A binder for this site on a thioredoxin-dependent peroxiredoxin faces a mixed chemical problem. Lysine and arginine side chains lie among aromatic rings, aliphatic groups and exposed backbone. A partner has to cover nonpolar surface without leaving charges or hydrogen-bonding groups stranded away from water.

Target sequence: MPLIEPGRKAPAFTLKDQHGTPHRLSDYAGRDVVLFFYPKDSTPGCTTEACGFEAARARFARHKAVVLGISILDEASKAKFADKHGLTFPLLADADHAVAEKYGVWQEKSLYGRKFMGIARTTYLIGGDGTVRQRWDTVKVKTHAEDVLGTLG

Starting binder, a 67-residue minibinder: GNSKEKEKELREVMKQARELHPDPESEVFKEIKSIFTEMLTLLKNGELSEDQYEEKIDFLENMMVAQ

In silico complex, binder last:
């Protein structure tokens, strides 16, 4: 599946968060959604990224934007991650990577001739009308939340 | 970046990789350890650019949960 280009409809999904609460993309109609895909709960890069979004959460809310994290591990893994770092926004469990595939972020990773399928660290800004407004393919985890926030008008 | 901060991050990644792949004969774990060892050497020698570090650490974070 290719990455979703700005101007296209964001693929629909229903996923449970760290509390077992189901989230559908359509639940967020009328609000901007920052959907960030990350490889693995609790790793240093993913922690830096998620904590950055948490620190900026009130500022996202002032722009009527919600933040959703999504990764391939289960709800229990996300509950542990959220509890350890005080993350209050939903972390969505895409355990079978089906949503990652729909968004084109389930990709072949290759280094030194080693190949496997994994999550390309990617963020989508989805408008309240369900259309992708922006995509970040190259994420600098230390500044990413501020980079996304800076694009909100 | 701070070379010591990156070494701490690398060691945390290795700790998590060991937890997920406790069999020392796991091919996934052996591959992770090989990359970790190279990264640690390059980092200590000042031979790993910021972009190279970010690419390799992201690869390790993905690799530990690969199928």

All structures and binding outcomes here come from computer prediction, and none is measured in an experiment.

The binder has three helices. In the starting model, helix 1 runs past the target's Lys40 to Pro44, and helix 2 meets the target's Tyr112 and Arg114. Helix 3 lies across the target's strand residues around Phe116 and reaches its Thr43 and Arg121. Each round makes replacements in the baseline, meaning the best design so far, and is judged against it.

## Round 1: E12Y and E61Y

Scoring E12Y with E61Y suggests far poorer binding to the target. In the baseline, binder Glu12 rests against target Pro44. Binder Glu61 forms a salt bridge with target Arg121 and hydrogen bonds to Thr43 and the Gly45 backbone. Tyrosine is bulkier and uncharged, so it may disrupt this network, but the variant has no reliable pose and neither replacement can be singled out. The baseline stands.

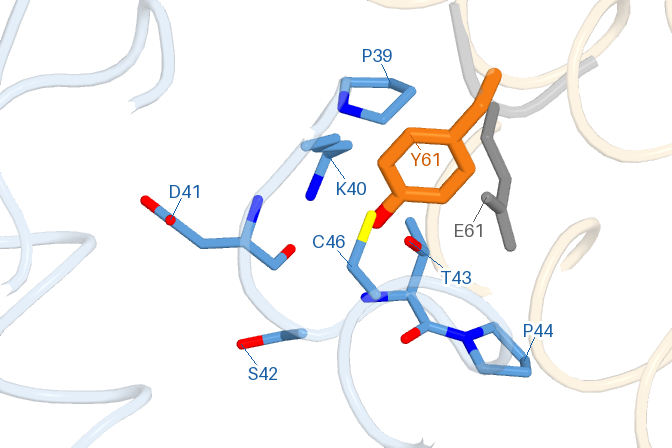
E61Y, overlaid on the baseline pose near target Thr43, Pro44 and Cys46, with the old side chain gray, the new one orange and target residues blue. These views use one predicted model apiece and draw its polar contacts as dashes; the text follows the consensus of the predictions, so the two can differ.

## Round 2: K56M

Computed for K56M: essentially unaltered binding to the target. Lys56, on binder helix 3, hydrogen bonds to target Tyr112, whereas methionine lies against that residue. Nonpolar contact apparently makes up for the lost hydrogen bond. The baseline keeps Lys56.

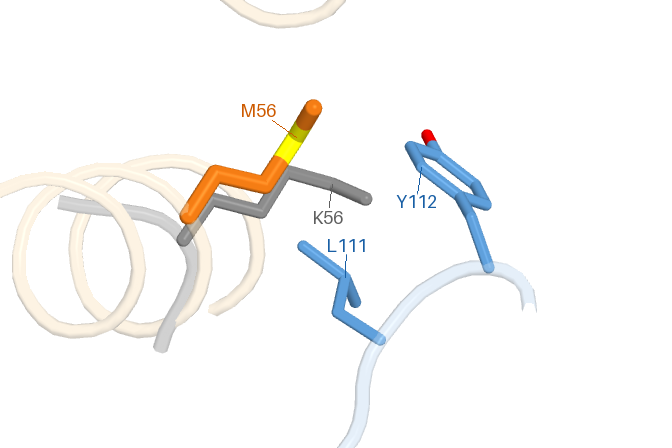
K56M beside target Leu111 and Tyr112.

## Round 3: E31Q, F59H and N62G

Change: E31Q, F59H and N62G. Predicted effect on the binder's hold on the target: much looser. Binder Glu31 normally touches target Arg114, while Phe59 covers target Lys109, Ser110, Leu111 and Phe116. Binder Asn62 fits against target Pro39, Phe116 and Gly118 and hydrogen bonds to the Ile119 backbone.

Histidine is more polar than phenylalanine, and glycine removes a side chain while tending to destabilize a helix. Either could matter, but no dependable pose emerges to show how. The set is dropped.

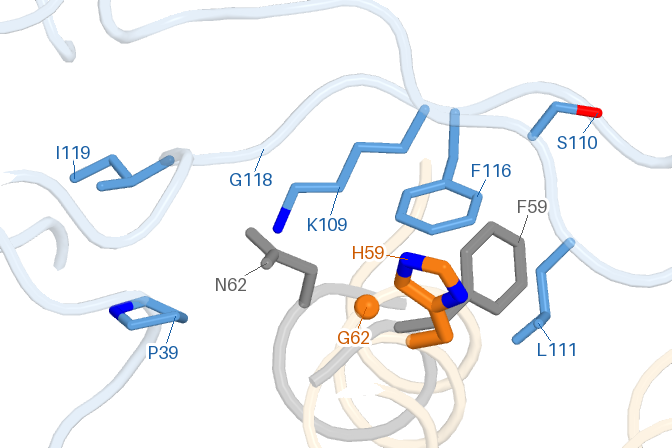
F59H and N62G among target Pro39, Leu111, Phe116 and Ile119.

## Round 4: Q16L and E54D

Put simply, Q16L with E54D is predicted to make this binder stick to the target less tightly. Gln16, on binder helix 1, hydrogen bonds to target Lys40 and the Ser42 backbone, which a leucine side chain cannot do. Binder Glu54 only grazes target Lys140. Losing the glutamine is therefore the likelier cause, though the variant's placement is uncertain. Neither replacement is kept.

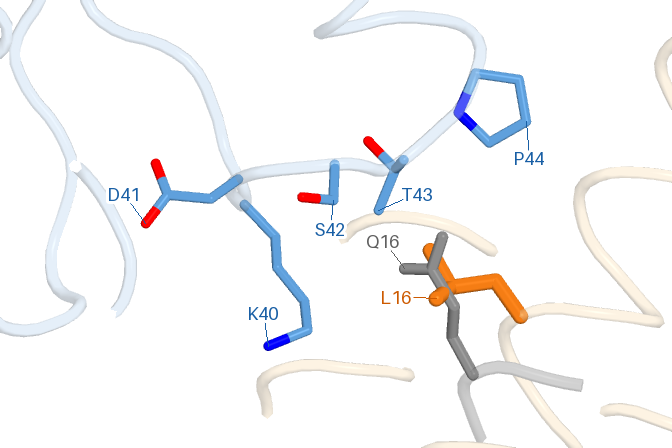
Q16L near target Lys40, Ser42 and Thr43.

## Round 5: E54I, D58N and E61S

The variant carrying E54I, D58N and E61S shows a large predicted loss of affinity. All three replacements remove negative charge from helix 3. In the baseline, binder Asp58 pairs with target Lys109 and Arg121, Glu61 also pairs with Arg121, and Glu54 lies near target Lys140. Removing these acids together plausibly leaves a basic surface poorly matched, although there is no trustworthy pose to inspect. The baseline is unchanged.

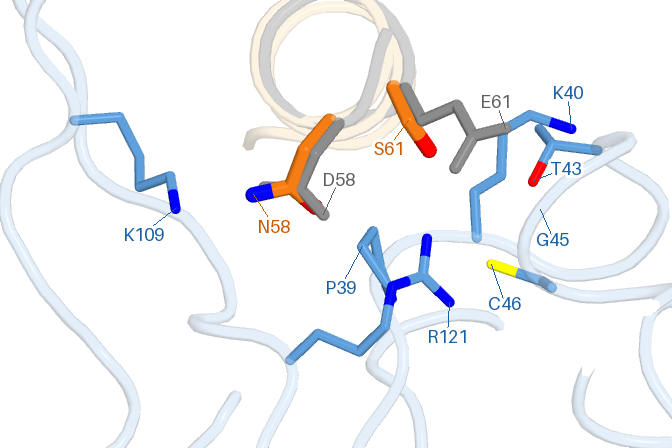
E61S and D58N, overlaid on the baseline pose near target Thr43, Lys109 and Arg121.

## Round 6: E9V, E31R and M63L

With E9V, E31R and M63L, the modelled complex seems far more loosely bound. Binder Glu9 ordinarily touches target Pro44, Glu31 meets target Arg114, and Met63 lies on target Phe116. Arginine at position 31 would bring like charges together, while branched valine and leucine alter the fit elsewhere. Repulsion is only one possible explanation, since the variant cannot be placed reliably. All three are discarded.

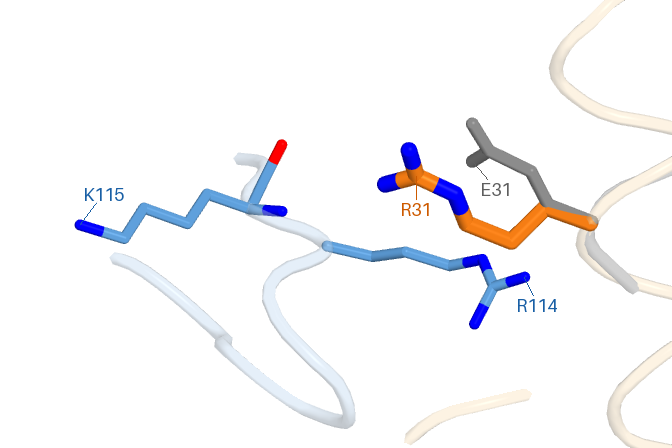
E31R, overlaid on the baseline pose near target Arg114 and Lys115.

## Round 7: E9I, E55W and F59E

Scoring E9I, E55W and F59E together suggests much poorer binding. Binder position 9 again becomes branched beside target Pro44, and a large tryptophan replaces Glu55, which only skims target Leu111. F59E puts a carboxylate where the binder's ring covers target Leu111 and Phe116. Burying that charge is probably costly, but the model settles on no clear arrangement. The baseline stays.

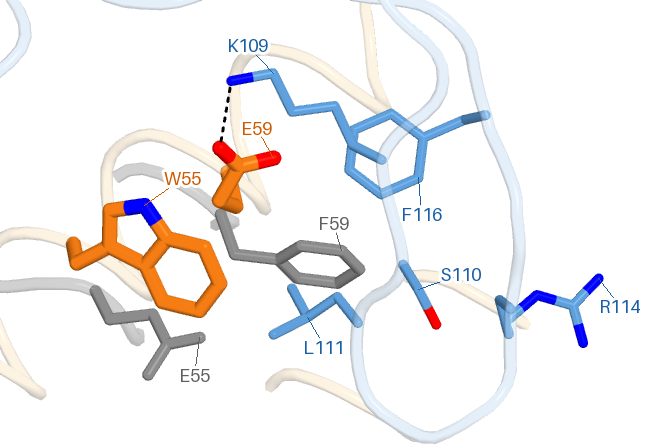
F59E and E55W near target Lys109, Leu111 and Phe116.

## Round 8: I35W

Computed for I35W: weaker binding to the target. Ile35, on binder helix 2, nestles against target Tyr112 and Arg114. Tryptophan can pair well with such residues in principle, yet here it yields no reliable pose. The indole may be too large for the space. Ile35 is retained.

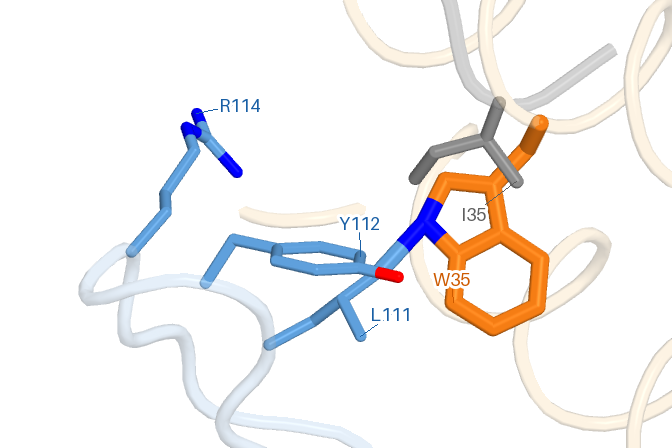
I35W beside target Leu111, Tyr112 and Arg114.

## Round 9: D51E, F59K and E61I

Change: D51E, F59K and E61I. Expected effect on the binder's hold: far looser. D51E lengthens the binder acid that pairs with target Lys140. F59K trades the ring for a positive charge near target Lys109, and E61I removes a partner of target Arg121. Helix 3 thus becomes more positive opposite a basic surface, which may explain the result. The pose is again unresolved, and the set is dropped.

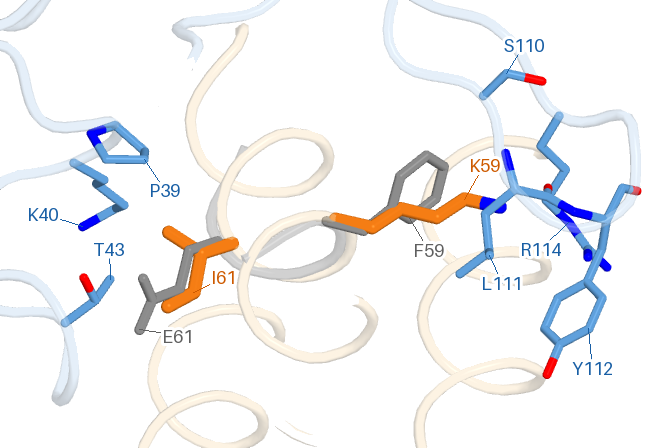
E61I and F59K, overlaid on the baseline pose near target Thr43, Leu111 and Tyr112.

## Round 10: E9D

Put simply, E9D is predicted to make the binder stick more tightly. On binder helix 1, aspartate touches target Pro44 just as glutamate does, with the same charge on a shorter side chain. The contacts do not explain the gain. Asp9 enters the baseline.

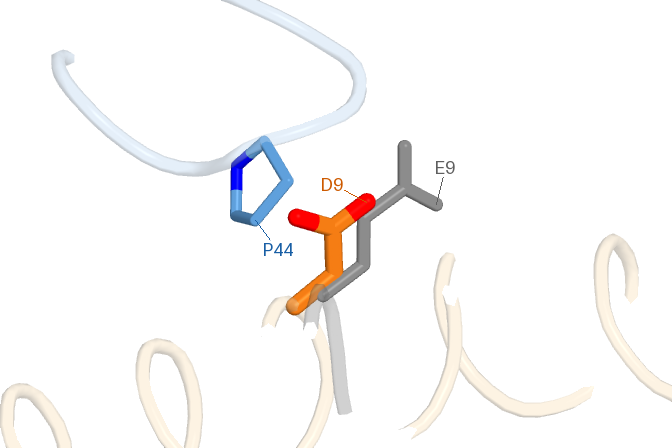
E9D beside target Pro44.

## Round 11: M64L

The M64L variant shows a predicted gain in affinity. Both methionine and leucine at this helix 3 position lie against target Lys40. Elsewhere, target Thr43 loses its contact with binder Gln16 and its hydrogen bond with Glu61, so added contacts are not the explanation. Leucine is less flexible and suits helices well, which may reduce the cost of binding. Leu64 is carried forward.

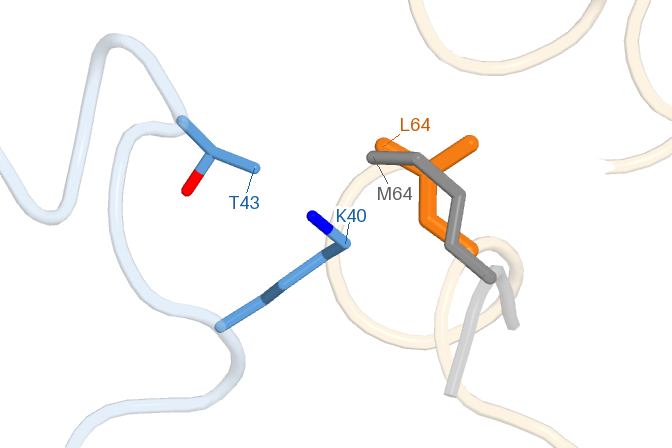
M64L near target Lys40 and Thr43.

## Round 12: E61L and V65A

With E61L and V65A, the modelled complex seems more tightly bound. Binder Leu61 still touches target Thr43 but gives up the Gly45 hydrogen bond and the Arg121 salt bridge. Binder Ala65 keeps valine's contact with target Lys40 but no longer reaches Ile72 or Leu73. Also lost are the links from binder Gln16 to target Lys40, Asp58 to Lys109, and Ala66 to Phe116.

These losses do not account for a gain, though alanine may steady the helix better than valine. Evidently the Glu61 network is not indispensable. Both replacements join the baseline, with their separate effects unknown.

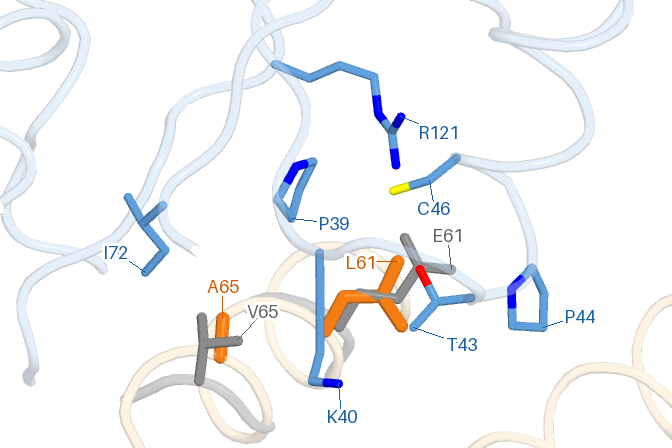
E61L and V65A near target Lys40, Thr43, Ile72 and Arg121.

## Round 13: E31F, L61E and A66V

Scoring E31F, L61E and A66V suggests better binding. Binder Phe31 keeps the contact with target Arg114 and adds Tyr112, both suitable neighbours for an aromatic ring. Restored Glu61 recovers its bonds to target Arg121 and the Gly45 backbone. Binder Val66 reaches target Trp106 and Phe116, where alanine has no steady contact.

In addition, binder Asp58 regains its salt bridge with target Lys109, Asn62 touches that lysine, and Gln67 hydrogen bonds to target Arg114. Nonpolar coverage and charge pairing may both contribute. All three replacements are kept and share the credit.

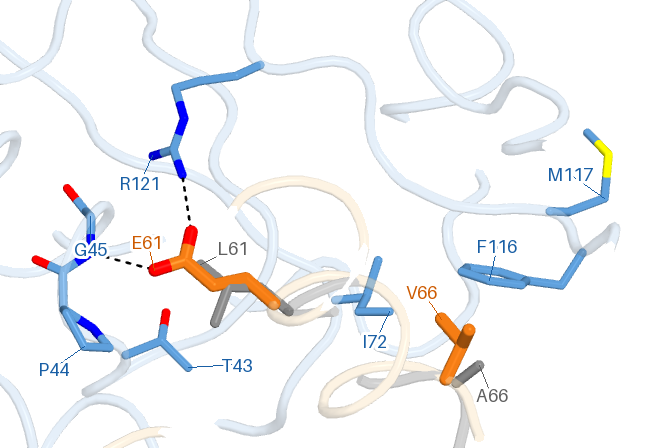
L61E and A66V near target Thr43, Gly45, Phe116 and Arg121.

## Round 14: D51Y, F59I and Q67I

Computed for D51Y, F59I and Q67I: much weaker binding. Binder Tyr51 loses the salt bridge to target Lys140, and Ile67 loses glutamine's contacts with target Arg114 and Phe116. Neither finds a steady partner. Binder Ile59 still meets target Leu111 and Phe116 but misses Lys109 and Ser110, suggesting that it covers this patch less well than a ring.

Binder Met63 also leaves target Arg114. New contacts from binder Ile35 to target Leu111 and from Ala65 to Ile72 apparently fail to compensate. The baseline stands.

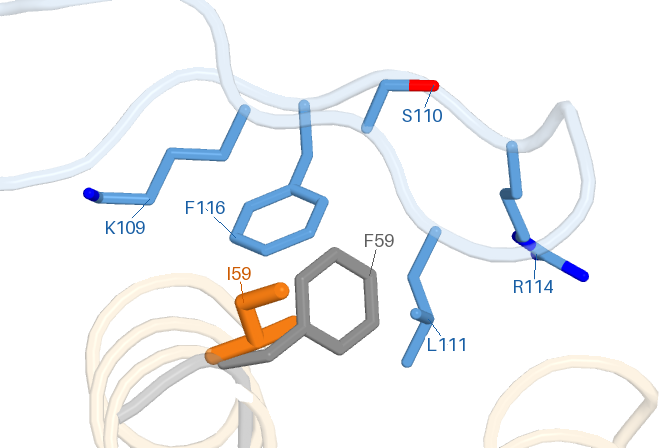
F59I among target Lys109, Ser110, Leu111 and Phe116.

## Round 15: V13M

Change: V13M. Predicted effect on the binder's hold: neither tighter nor looser. Methionine, like valine, rests on target Pro44. Binder Glu61 gains contact with target Pro39 and a hydrogen bond to the Cys46 backbone, and Ala65 reaches Ile72. Meanwhile, binder Glu5 loses its salt bridge to target Lys142, Glu12 leaves Pro44, and Gln67 leaves Phe116. These shifts seem to cancel, and Val13 stays.

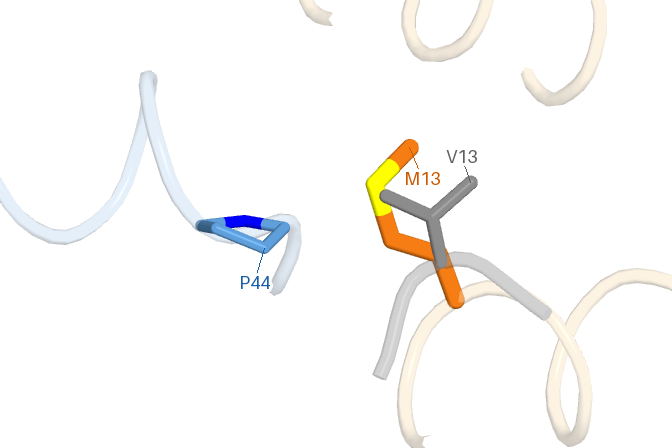
V13M beside target Pro44.

## Round 16: N2H, E12I and I35M

Put simply, N2H, E12I and I35M are predicted to leave the binder sticking about as before. Binder position 2 still just brushes target Lys142, position 12 still touches Pro44, and position 35 still meets Tyr112. Binder Phe59 gains target Arg114, while Glu5 loses its pairing with Lys142. Flexible methionine seems to be accommodated at position 35 more easily than tryptophan. The baseline is retained.

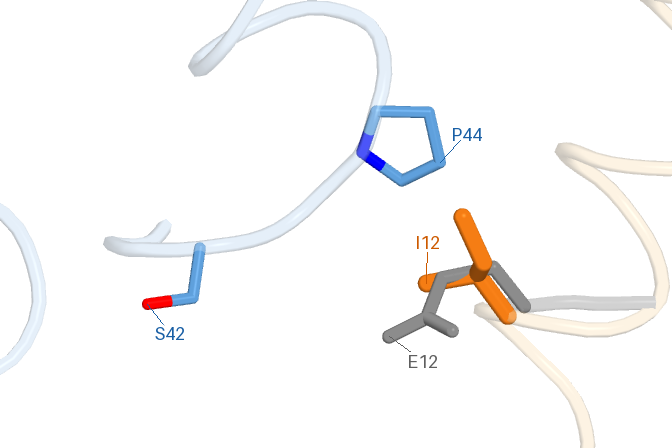
E12I near target Ser42 and Pro44.

## The resulting design

The best design is the baseline from round 13, which differs from the start by E9D, E31F, M64L, V65A and A66V. Its predicted binding is far better than the starting binder's, and its interface is modelled with confidence.

Final sequence: GNSKEKEKDLREVMKQARELHPDPESEVFKFIKSIFTEMLTLLKNGELSEDQYEEKIDFLENMLAVQ

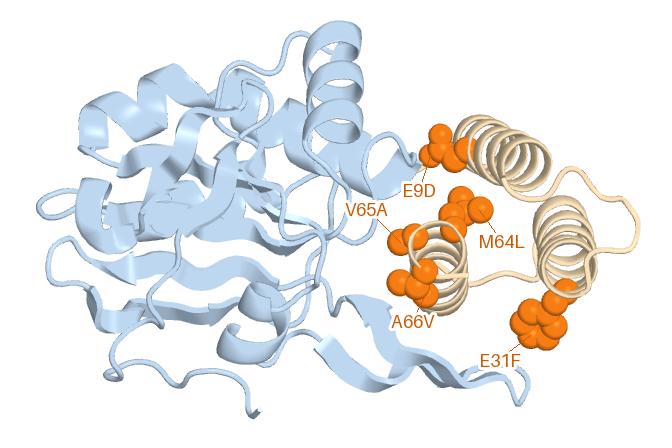
The whole final complex, with the target pale blue, the binder pale orange and side chains that differ from the start as orange spheres.

The predictions favor an interface carried mainly by binder helix 3. Phe59 spreads an aromatic ring over target Leu111 and Phe116, while Asn62 hydrogen bonds to the Ile119 backbone. Met63 and Val66 add nonpolar cover around target Phe116, and Leu64 and Ala65 sit against Lys40. Binder acids Asp51, Asp58 and Glu61 meet target Lys140, Lys109 and Arg121 respectively, although leucine at position 61 is tolerated alongside Ala65.

On the flanks, the models favor binder Phe31 and a medium-sized nonpolar residue at position 35 against target Tyr112. They also favor Asp9 beside target Pro44 and a hydrogen-bonding side chain at position 16. Binder positions 12, 13 and 56 appear more permissive.

The predictions argue against tryptophan at position 35. More tentatively, because these replacements come in groups, they discourage giving up Phe59 or Asn62, placing positive charge opposite target Arg114, and stripping several acids from helix 3 at once.